An antibody Fv against an Asp23/Gls24 family stress protein

The binder covers a protruding loop, the neighbouring strands and the edge of a helix on its target, an Asp23/Gls24 family envelope stress response protein from Bacillota. All structures and binding outcomes here come from computer prediction, with nothing measured in the laboratory.

The target sequence is: MAKEFIQLPSRDSLGTINLNRSVFSTIATNVIDETENVQLFEGSKPFKGGVQTRIEDNQLWLTVPVRIQYNTNVTDICASLQNQIFESISYMTDYKPESIEIEVVGFLF

The starting antibody is: VH: QITLKESGPTLVKPTQTLTLTCTFSGFSLNTGGVVLSWIRQPPGKALEWLALIDSDDDKSNNPSLKSRLTVTKDTSKNQVVLTMTNMDPVDTATYYCARAKIYTLSDYWGQGTLVTVSS VL: DIQMTQSPSSLSTSVGDRVTITCRASQGKDYLRAWYQQKPGKAPKLLIYEAFILQSGVASRFSGSGSGTDFTFTISSLQPEDVATYFCQQTGDDRITFGQGTKLEIK

The predicted pose of the binder on its target:
Amino acid sequence: MAKEFIQLPSRDSLGTINLNRSVFSTIATNVIDETENVQLFEGSKPFKGGVQTRIEDNQLWLTVPVRIQYNTNVTDICASLQNQIFESISYMTDYKPESIEIEVVGFLF
Amino acid sequence: QITLKESGPTLVKPTQTLTLTCTFSGFSLNTGGVVLSWIRQPPGKALEWLALIDSDDDKSNNPSLKSRLTVTKDTSKNQVVLTMTNMDPVDTATYYCARAKIYTLSDYWGQGTLVTVSS
Amino acid sequence: DIQMTQSPSSLSTSVGDRVTITCRASQGKDYLRAWYQQKPGKAPKLLIYEAFILQSGVASRFSGSGSGTDFTFTISSLQPEDVATYFCQQTGDDRITFGQGTKLEIK
């Protein structure tokens, strides 16, 4: 339970709201899919690819492996992507992730 | 500085179970996209992948050996343990543990430990 | 089942020569690829990942290329310290497969 869900702060007495880790990875994936000059690194079994999540003590860490278009500003693209993922998660869930780590694993040509 | 070191017996009799421990430092298996992999190399022969375990405790075993292999981890000790049952002289090899990421594959290796299987 | 054929199995050439080693996989679409160097008595060292990206701290004379089922490893100008066995790797279909190795020596 704790490692699979983020529990939102209780707003009233109706019960709890728990967001599965897949909610966050799906939001991040969609942001990446809509971003120019960036491709999510999907991996290949037995290695898991895509957006990686870690939940500990009701805190979420995201790791986002990407390829960036060659001959573009890698730093600006990554910073913008971090902000877009953070803002999308914050908007859709009211939860703010602890960390969004962008890992540039290669280039698109 | 990332380091890995394999430890365990160097001589095993046929049919016995081998238990090897990988002790590592400089990284955590709690980080997403990081795995610990076991690979062996018979003297003078090619590398053969054995098994891996990731941060979510998900495991994969080489299909040709899958029933013989067990991998577990103790994140608090920075250790991963490989168990291989029913050892045979053809299993004589240097056994390595390696850190891998989903995009670099095995980027840091231990020094390896030679395990000899003989009666 | 994924098969890896690495060629040549051994190679002897001169300092300064261009060296090319090839791997052919039976399947290869969307698979991860790497090249390793192994010196006698030592663990393998990762040189190239994603088929063509140099690992940090690896000399620029090493390079990789290829697509689909065929990929190559090149040393542009052989140096004495490059004497080693070189292995390709492919990851895909829930398997990790290594080539048989190419032993590189200097005449």

Binder residues are marked HC (heavy chain) or LC (light chain) and numbered sequentially along each chain; unmarked residues belong to the target.

In the starting model, Pro46 and Phe47 of the target loop lie among hydrophobic side chains from both antibody chains. CDR-L3 hydrogen bonds to Ser44 and Lys45, aspartates in CDR-H2 pair with Arg21 and Lys48, and CDR-H3 reaches across Phe41 to Glu103. This design is the first running best, and each mutant is built on and compared with the running best of the moment.

The first mutant changes HC tyrosine 103 to tryptophan in CDR-H3 and LC phenylalanine 52 to alanine in CDR-L2. Predicted affinity is essentially unchanged, and neither edit is kept. Like the tyrosine, the tryptophan lies against Phe41, Glu103 and Val105, and it takes over Pro65 from HC Ile102. However, Glu103 loses its hydrogen bond from the tyrosine and its salt bridge with HC Lys101. The alanine gives up only a glancing contact with Phe109. Added packing may offset the lost polar bonds.

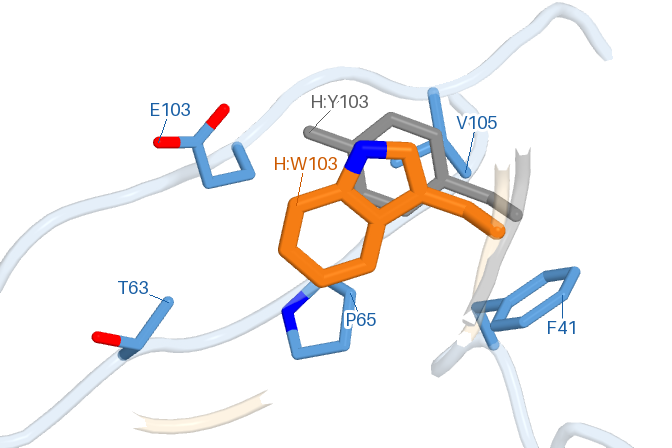
HC tyrosine 103 to tryptophan, with the old side chain gray, the new one orange, and target Phe41, Thr63, Pro65, Glu103 and Val105 blue. Each close-up shows one of several predicted models, with close polar atoms joined by dashes; the text counts only contacts that most of the models share.

Changing HC tyrosine 103 to leucine, along with LC aspartate 94 to tyrosine in CDR-L3, gives a far poorer predicted binder. No reliable pose emerges, so the new contacts are unknown. Leucine lacks the ring that covers Phe41 and the hydroxyl that can bond to Glu103, but the LC edit could also disturb a backbone hydrogen bond to Lys45.

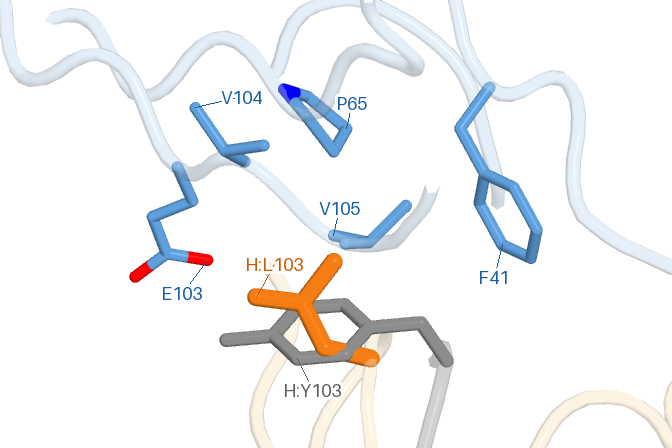
HC tyrosine 103 to leucine, overlaid on the earlier pose with target Phe41, Pro65, Glu103, Val104 and Val105.

With HC serine 60 to glycine in CDR-H2 and HC lysine 101 to threonine in CDR-H3, predicted affinity decreases sharply. The antibody cannot be placed with confidence. The serine only grazes Pro46, whereas the lysine forms a salt bridge with Glu103 that threonine cannot replace. Lost charge is a plausible cause, although glycine may also loosen its loop.

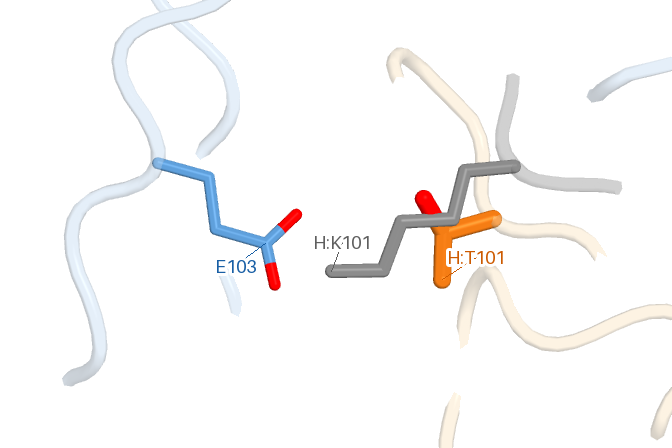
HC lysine 101 to threonine, beside target Glu103.

The next mutant combines HC leucine 52 to valine, HC aspartate 54 to threonine, HC leucine 105 to valine and LC aspartate 93 to glutamate. It is predicted to bind much more weakly, and its pose is uncertain. In the running best, both leucines touch Phe47, HC Asp54 pairs with Lys48, and LC Asp93 brushes Ser44 and Lys45. Shortening the leucines while removing a charge probably leaves the target loop poorly enclosed.

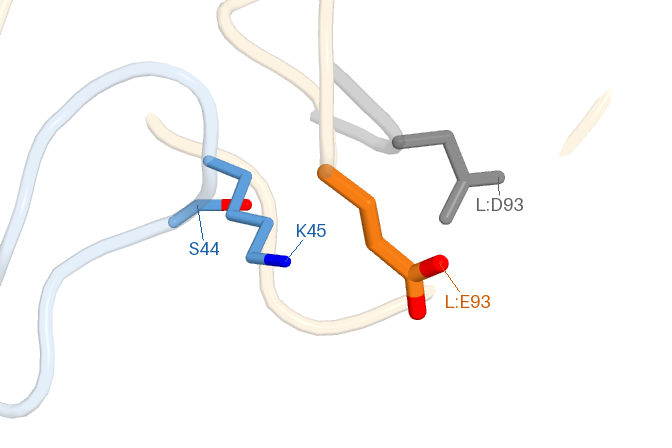
LC aspartate 93 to glutamate, overlaid on the earlier pose with target Ser44 and Lys45.

Editing LC tyrosine 49 to serine in the framework and LC glutamate 50 to phenylalanine in CDR-L2 is predicted to be harmful. LC position 49 has no consistent target contact in either form. The glutamate rests on Phe41 and pairs with Arg67, and the phenylalanine trades these contacts for Val105. HC Ile102 also leaves Phe41 and Phe47. New hydrophobic contacts apparently fail to repay these losses.

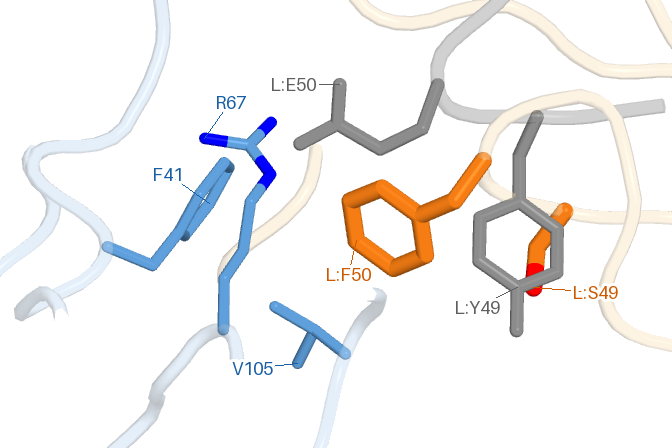
LC glutamate 50 to phenylalanine and LC tyrosine 49 to serine, with target Phe41, Arg67 and Val105.

Another mutant pairs HC tyrosine 103 to leucine with LC aspartate 94 to threonine. Predicted affinity decreases greatly, and there is no dependable pose to inspect. The leucine has now fared badly with two quite different partners, suggesting that the patch around Phe41 and Val105 prefers an aromatic ring. Both mutants also remove LC Asp94, however, so the causes remain entangled.

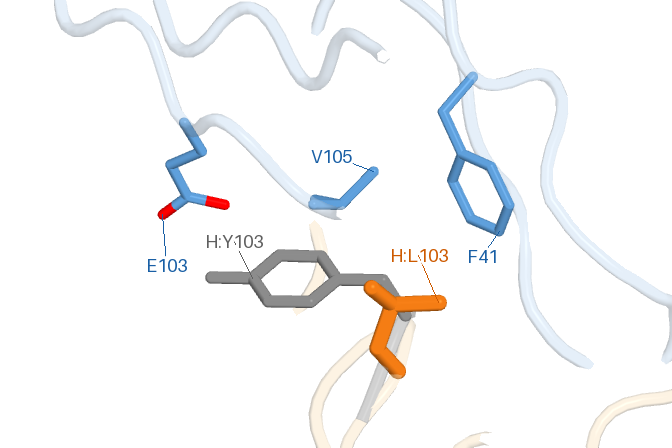
HC tyrosine 103 to leucine, with target Phe41, Glu103 and Val105.

Changing LC isoleucine 53 to aspartate and LC aspartate 93 to asparagine yields a poorer predicted binder, leaving the starting design as the running best. The original residues make only marginal contacts, the isoleucine with Val105 and Gly106 and the aspartate with Ser44 and Lys45. With the mutant's placement uncertain, the contacts do not explain this result.

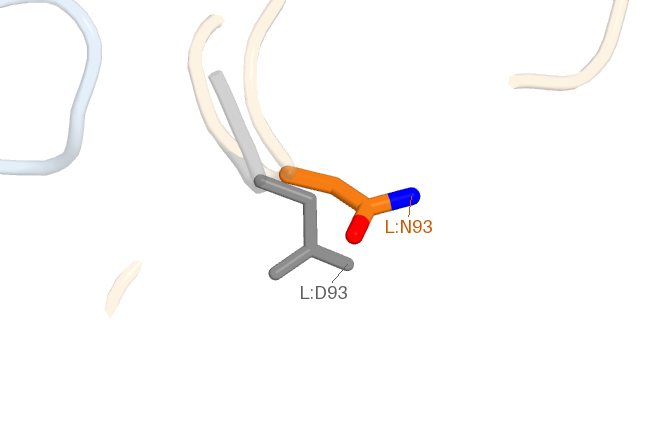
LC aspartate 93 to asparagine, overlaid on the earlier pose, with no target residue near enough to draw.

With HC serine 55 to tyrosine in CDR-H2 and LC isoleucine 96 to valine in CDR-L3, the modelled interface improves, and both edits enter the running best. The serine has no lasting contact, but the longer tyrosine reaches Gln52 on a target strand, lying against it and forming a hydrogen bond. The valine keeps Pro46 and releases Phe47, while LC Asp93 gains a backbone hydrogen bond with Lys45. The hold on Gln52 is an attractive explanation, though neither edit is tested alone.

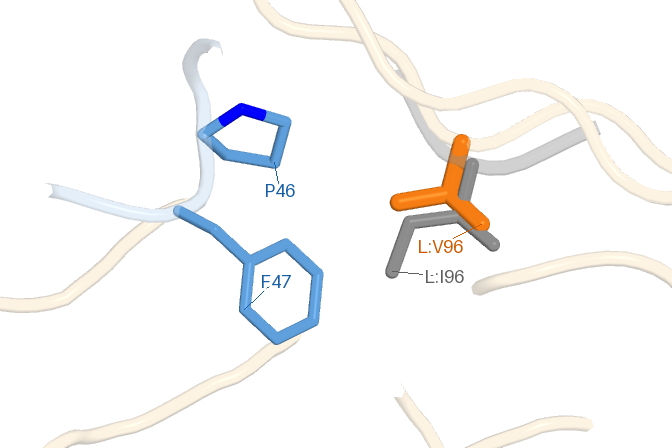
LC isoleucine 96 to valine, with target Pro46 and Phe47.

The next mutant carries HC glycine 32 to proline and HC glycine 33 to threonine in CDR-H1, plus HC lysine 101 to arginine and HC tyrosine 103 to tryptophan. It is predicted to bind more tightly and becomes the running best. The proline settles against Gln52, which the glycines only skim, while the threonine makes light contact. The tryptophan keeps Phe41 and Val105, but the salt bridge and hydrogen bond to Glu103 are absent. Replacing glycines may stiffen CDR-H1 in a useful shape, although the gain belongs to the whole set.

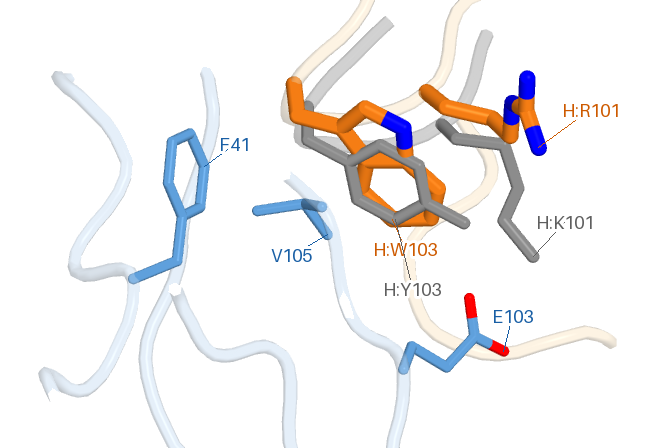
HC tyrosine 103 to tryptophan and HC lysine 101 to arginine, with target Phe41, Glu103 and Val105.

Combining HC serine 37 to threonine, HC leucine 52 to phenylalanine, LC threonine 91 to glutamate and LC glycine 92 to glutamate is predicted to be very harmful. HC position 37 loses a faint contact with Phe47, while the phenylalanine still touches Pro46 and Phe47. Backbone hydrogen bonds from LC position 91 to Ser44 and from LC Asp94 to Lys45 disappear. Larger side chains, with more negative charge in an already acidic CDR-L3, may distort the cradle around the target loop.

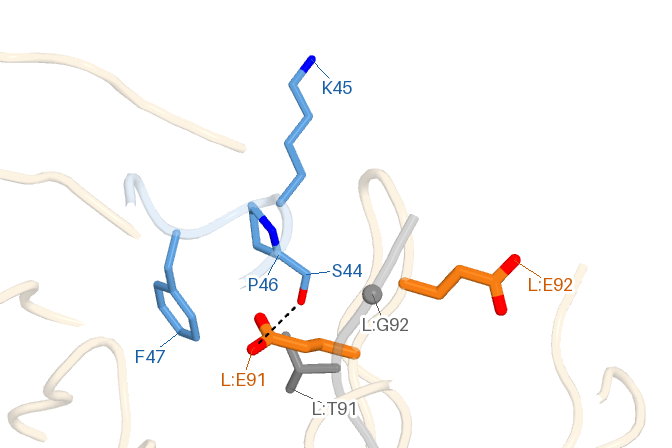
LC threonine 91 to glutamate and LC glycine 92 to glutamate, with target Ser44, Lys45, Pro46 and Phe47.

After the edits HC isoleucine 102 to leucine and HC leucine 105 to isoleucine, the modelled interface deteriorates severely. HC position 102 moves from Phe41, Phe47 and Lys48 to Val105, and HC position 105 lets go of Phe47. HC Val35 also loses Phe47, while HC Trp49 and HC Leu52 lose Pro46. These edits only move a branch point in each side chain, so CDR-H3 seems to depend on exact shape as well as hydrophobicity.

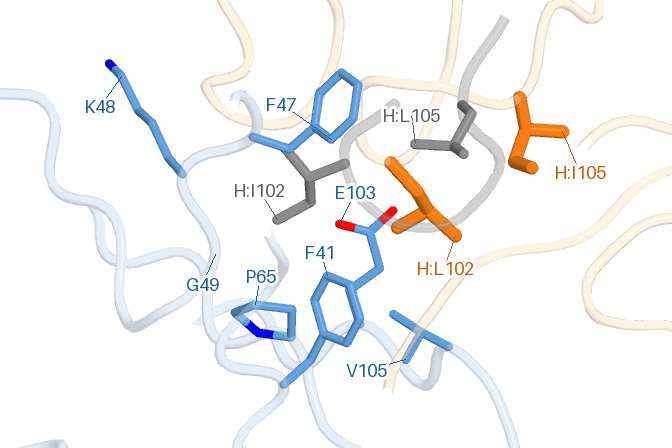
HC isoleucine 102 to leucine and HC leucine 105 to isoleucine, with target Phe41, Phe47, Lys48, Gly49, Pro65, Glu103 and Val105.

A mutant with HC leucine 52 to tryptophan and LC phenylalanine 52 to asparagine is a much poorer predicted binder. The tryptophan retains Pro46 and Phe47, but HC Tyr55 no longer rests on Gln52, just as in the mutant carrying HC Phe52. The asparagine gives up the contact that LC Phe52 now makes with Phe109. A large ring at HC position 52 may push CDR-H2 out of place.

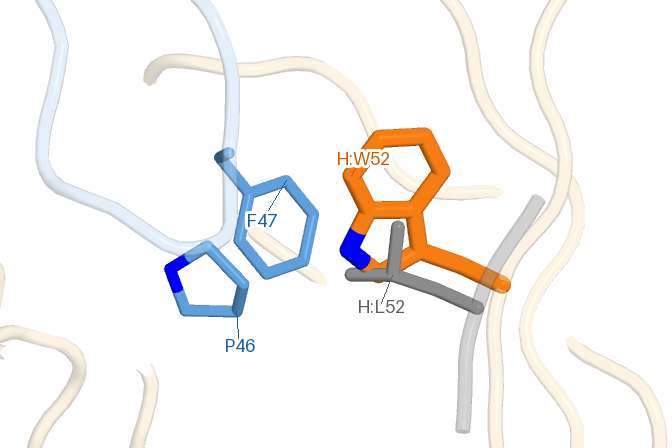
HC leucine 52 to tryptophan, with target Pro46 and Phe47.

Next come HC threonine 33 to tyrosine, HC aspartate 58 to serine, HC isoleucine 102 to arginine and LC arginine 95 to histidine. Predicted affinity decreases steeply, and no trustworthy pose remains. HC Thr33 and LC Arg95 touch the target only lightly in the running best. The likelier causes are removing the HC Asp58 salt bridge to Lys48 and placing a positive charge where isoleucine meets Phe41, Phe47 and that same lysine.

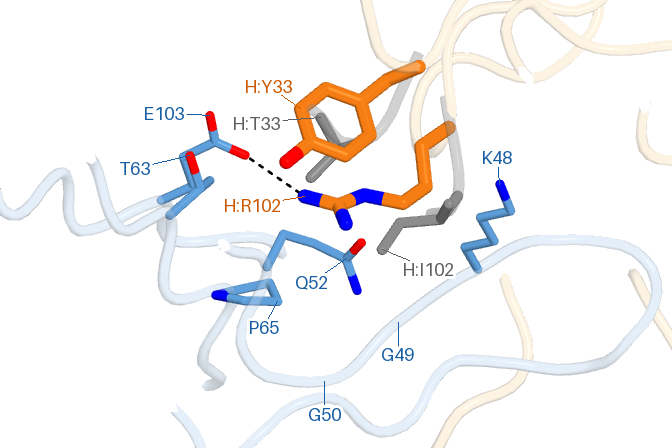
HC isoleucine 102 to arginine and HC threonine 33 to tyrosine, with target Lys48, Gly49, Gly50, Gln52, Thr63, Pro65 and Glu103.

Changing LC phenylalanine 52 to threonine and LC arginine 95 to leucine is predicted to be harmless but brings no gain, so the running best stands. The leucine, like the arginine, merely brushes Lys45 and Pro46, and the threonine loses Phe109. That contact appears dispensable, which points to HC Trp52 as the likelier problem in the earlier pairing with LC Asn52.

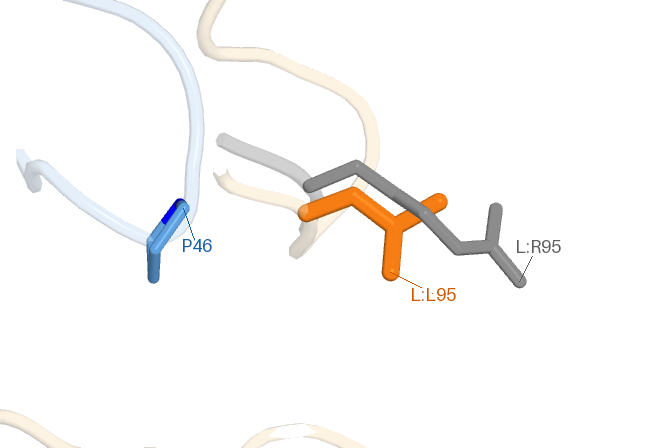
LC arginine 95 to leucine, beside target Pro46.

With HC valine 34 to methionine in CDR-H1 and HC alanine 100 to glycine in CDR-H3, predicted affinity increases, and both edits are carried forward. Neither new residue has a steady target contact, and the alanine's contact with Phe47 is lost. Nearby, HC Thr33 now sits against Gln52. The loops may settle differently, but direct contacts offer little explanation.

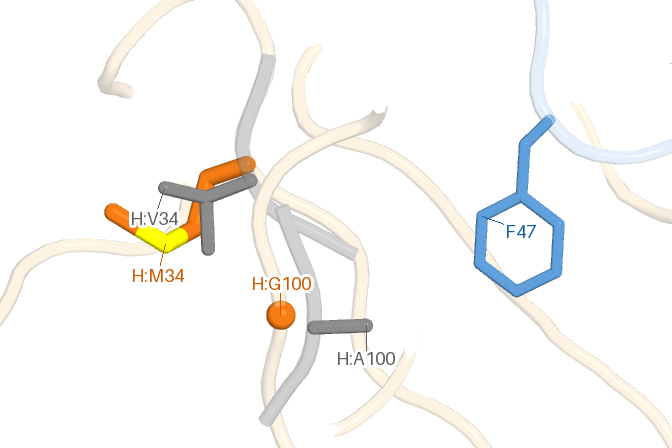
HC alanine 100 to glycine and HC valine 34 to methionine, with target Phe47.

A mutant with HC tyrosine 55 to phenylalanine and HC aspartate 56 to serine is predicted to bind far more weakly. The ring still lies on Gln52, but the tyrosine's hydrogen bonds to Gln52 and the backbone of Thr53 are gone. The serine loses the aspartate's salt bridge to Arg21, and HC Thr33 slips off Gln52. This edge of the site seems to need polar partners, though the costs of the two edits cannot be separated.

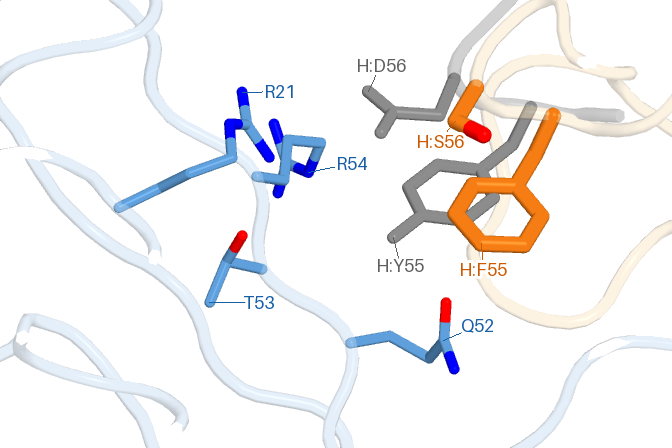
HC tyrosine 55 to phenylalanine and HC aspartate 56 to serine, with target Arg21, Gln52, Thr53 and Arg54.

When HC isoleucine 102 to leucine is paired with LC valine 96 to phenylalanine, the modelled interface deteriorates greatly. HC position 102 shifts from Phe41 and Lys48 to Phe47 and Gln52, while the phenylalanine keeps Pro46. Hydrogen bonds from HC Tyr55 to Thr53 and from LC Asp30 to Ser44 are lost. Leucine again fails to stay on Phe41, suggesting that isoleucine's shape matters, although the larger LC residue may also crowd the target loop.

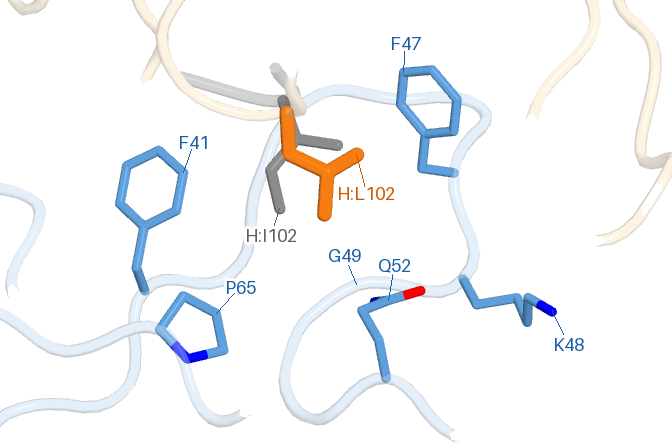
HC isoleucine 102 to leucine, with target Phe41, Phe47, Lys48, Gly49, Gln52 and Pro65.

The best design overall carries HC Pro32, HC Thr33, HC Met34, HC Tyr55, HC Gly100, HC Arg101, HC Trp103 and LC Val96. It is a far better predicted binder than the start. In its confidently modelled interface, HC Arg101 forms a salt bridge with Glu103, and HC Trp103 covers Phe41, Pro65, Glu103 and Val105.

Its sequence is: VH: QITLKESGPTLVKPTQTLTLTCTFSGFSLNTPTMVLSWIRQPPGKALEWLALIDYDDDKSNNPSLKSRLTVTKDTSKNQVVLTMTNMDPVDTATYYCARGRIWTLSDYWGQGTLVTVSS VL: DIQMTQSPSSLSTSVGDRVTITCRASQGKDYLRAWYQQKPGKAPKLLIYEAFILQSGVASRFSGSGSGTDFTFTISSLQPEDVATYFCQQTGDDRVTFGQGTKLEIK

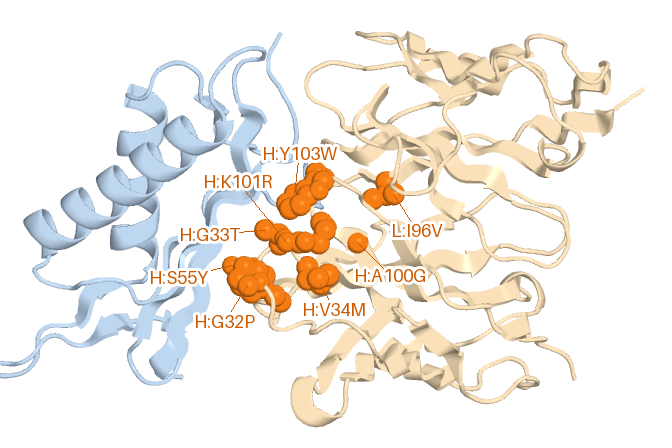
The whole final complex, with the target pale blue, the binder pale orange, and side chains that differ from the start as orange spheres.

Since every mutant combines edits, preferences at single positions are inferences. The predictions favor a closely fitted hydrophobic cradle for Pro46 and Phe47, built from HC Val35, HC Trp49, HC Leu52, HC Leu105 and LC Val96, with the backbone of LC residues 91 to 94 holding Ser44 and Lys45. Over Phe41, they favor isoleucine at HC position 102 and an aromatic ring at HC position 103. Around this core they favor polar partners: HC Tyr55 for Gln52 and Thr53, acidic HC Asp56, HC Asp58 and LC Glu50 for Arg21, Lys48 and Arg67 respectively, and a positive residue at HC position 101 for Glu103.

LC positions 52 and 95 appear to tolerate some change. The predictions argue against resizing HC Leu52, exchanging leucine and isoleucine in CDR-H3, adding bulk to CDR-L3 beside the target loop, and removing the charges that ring the hydrophobic core.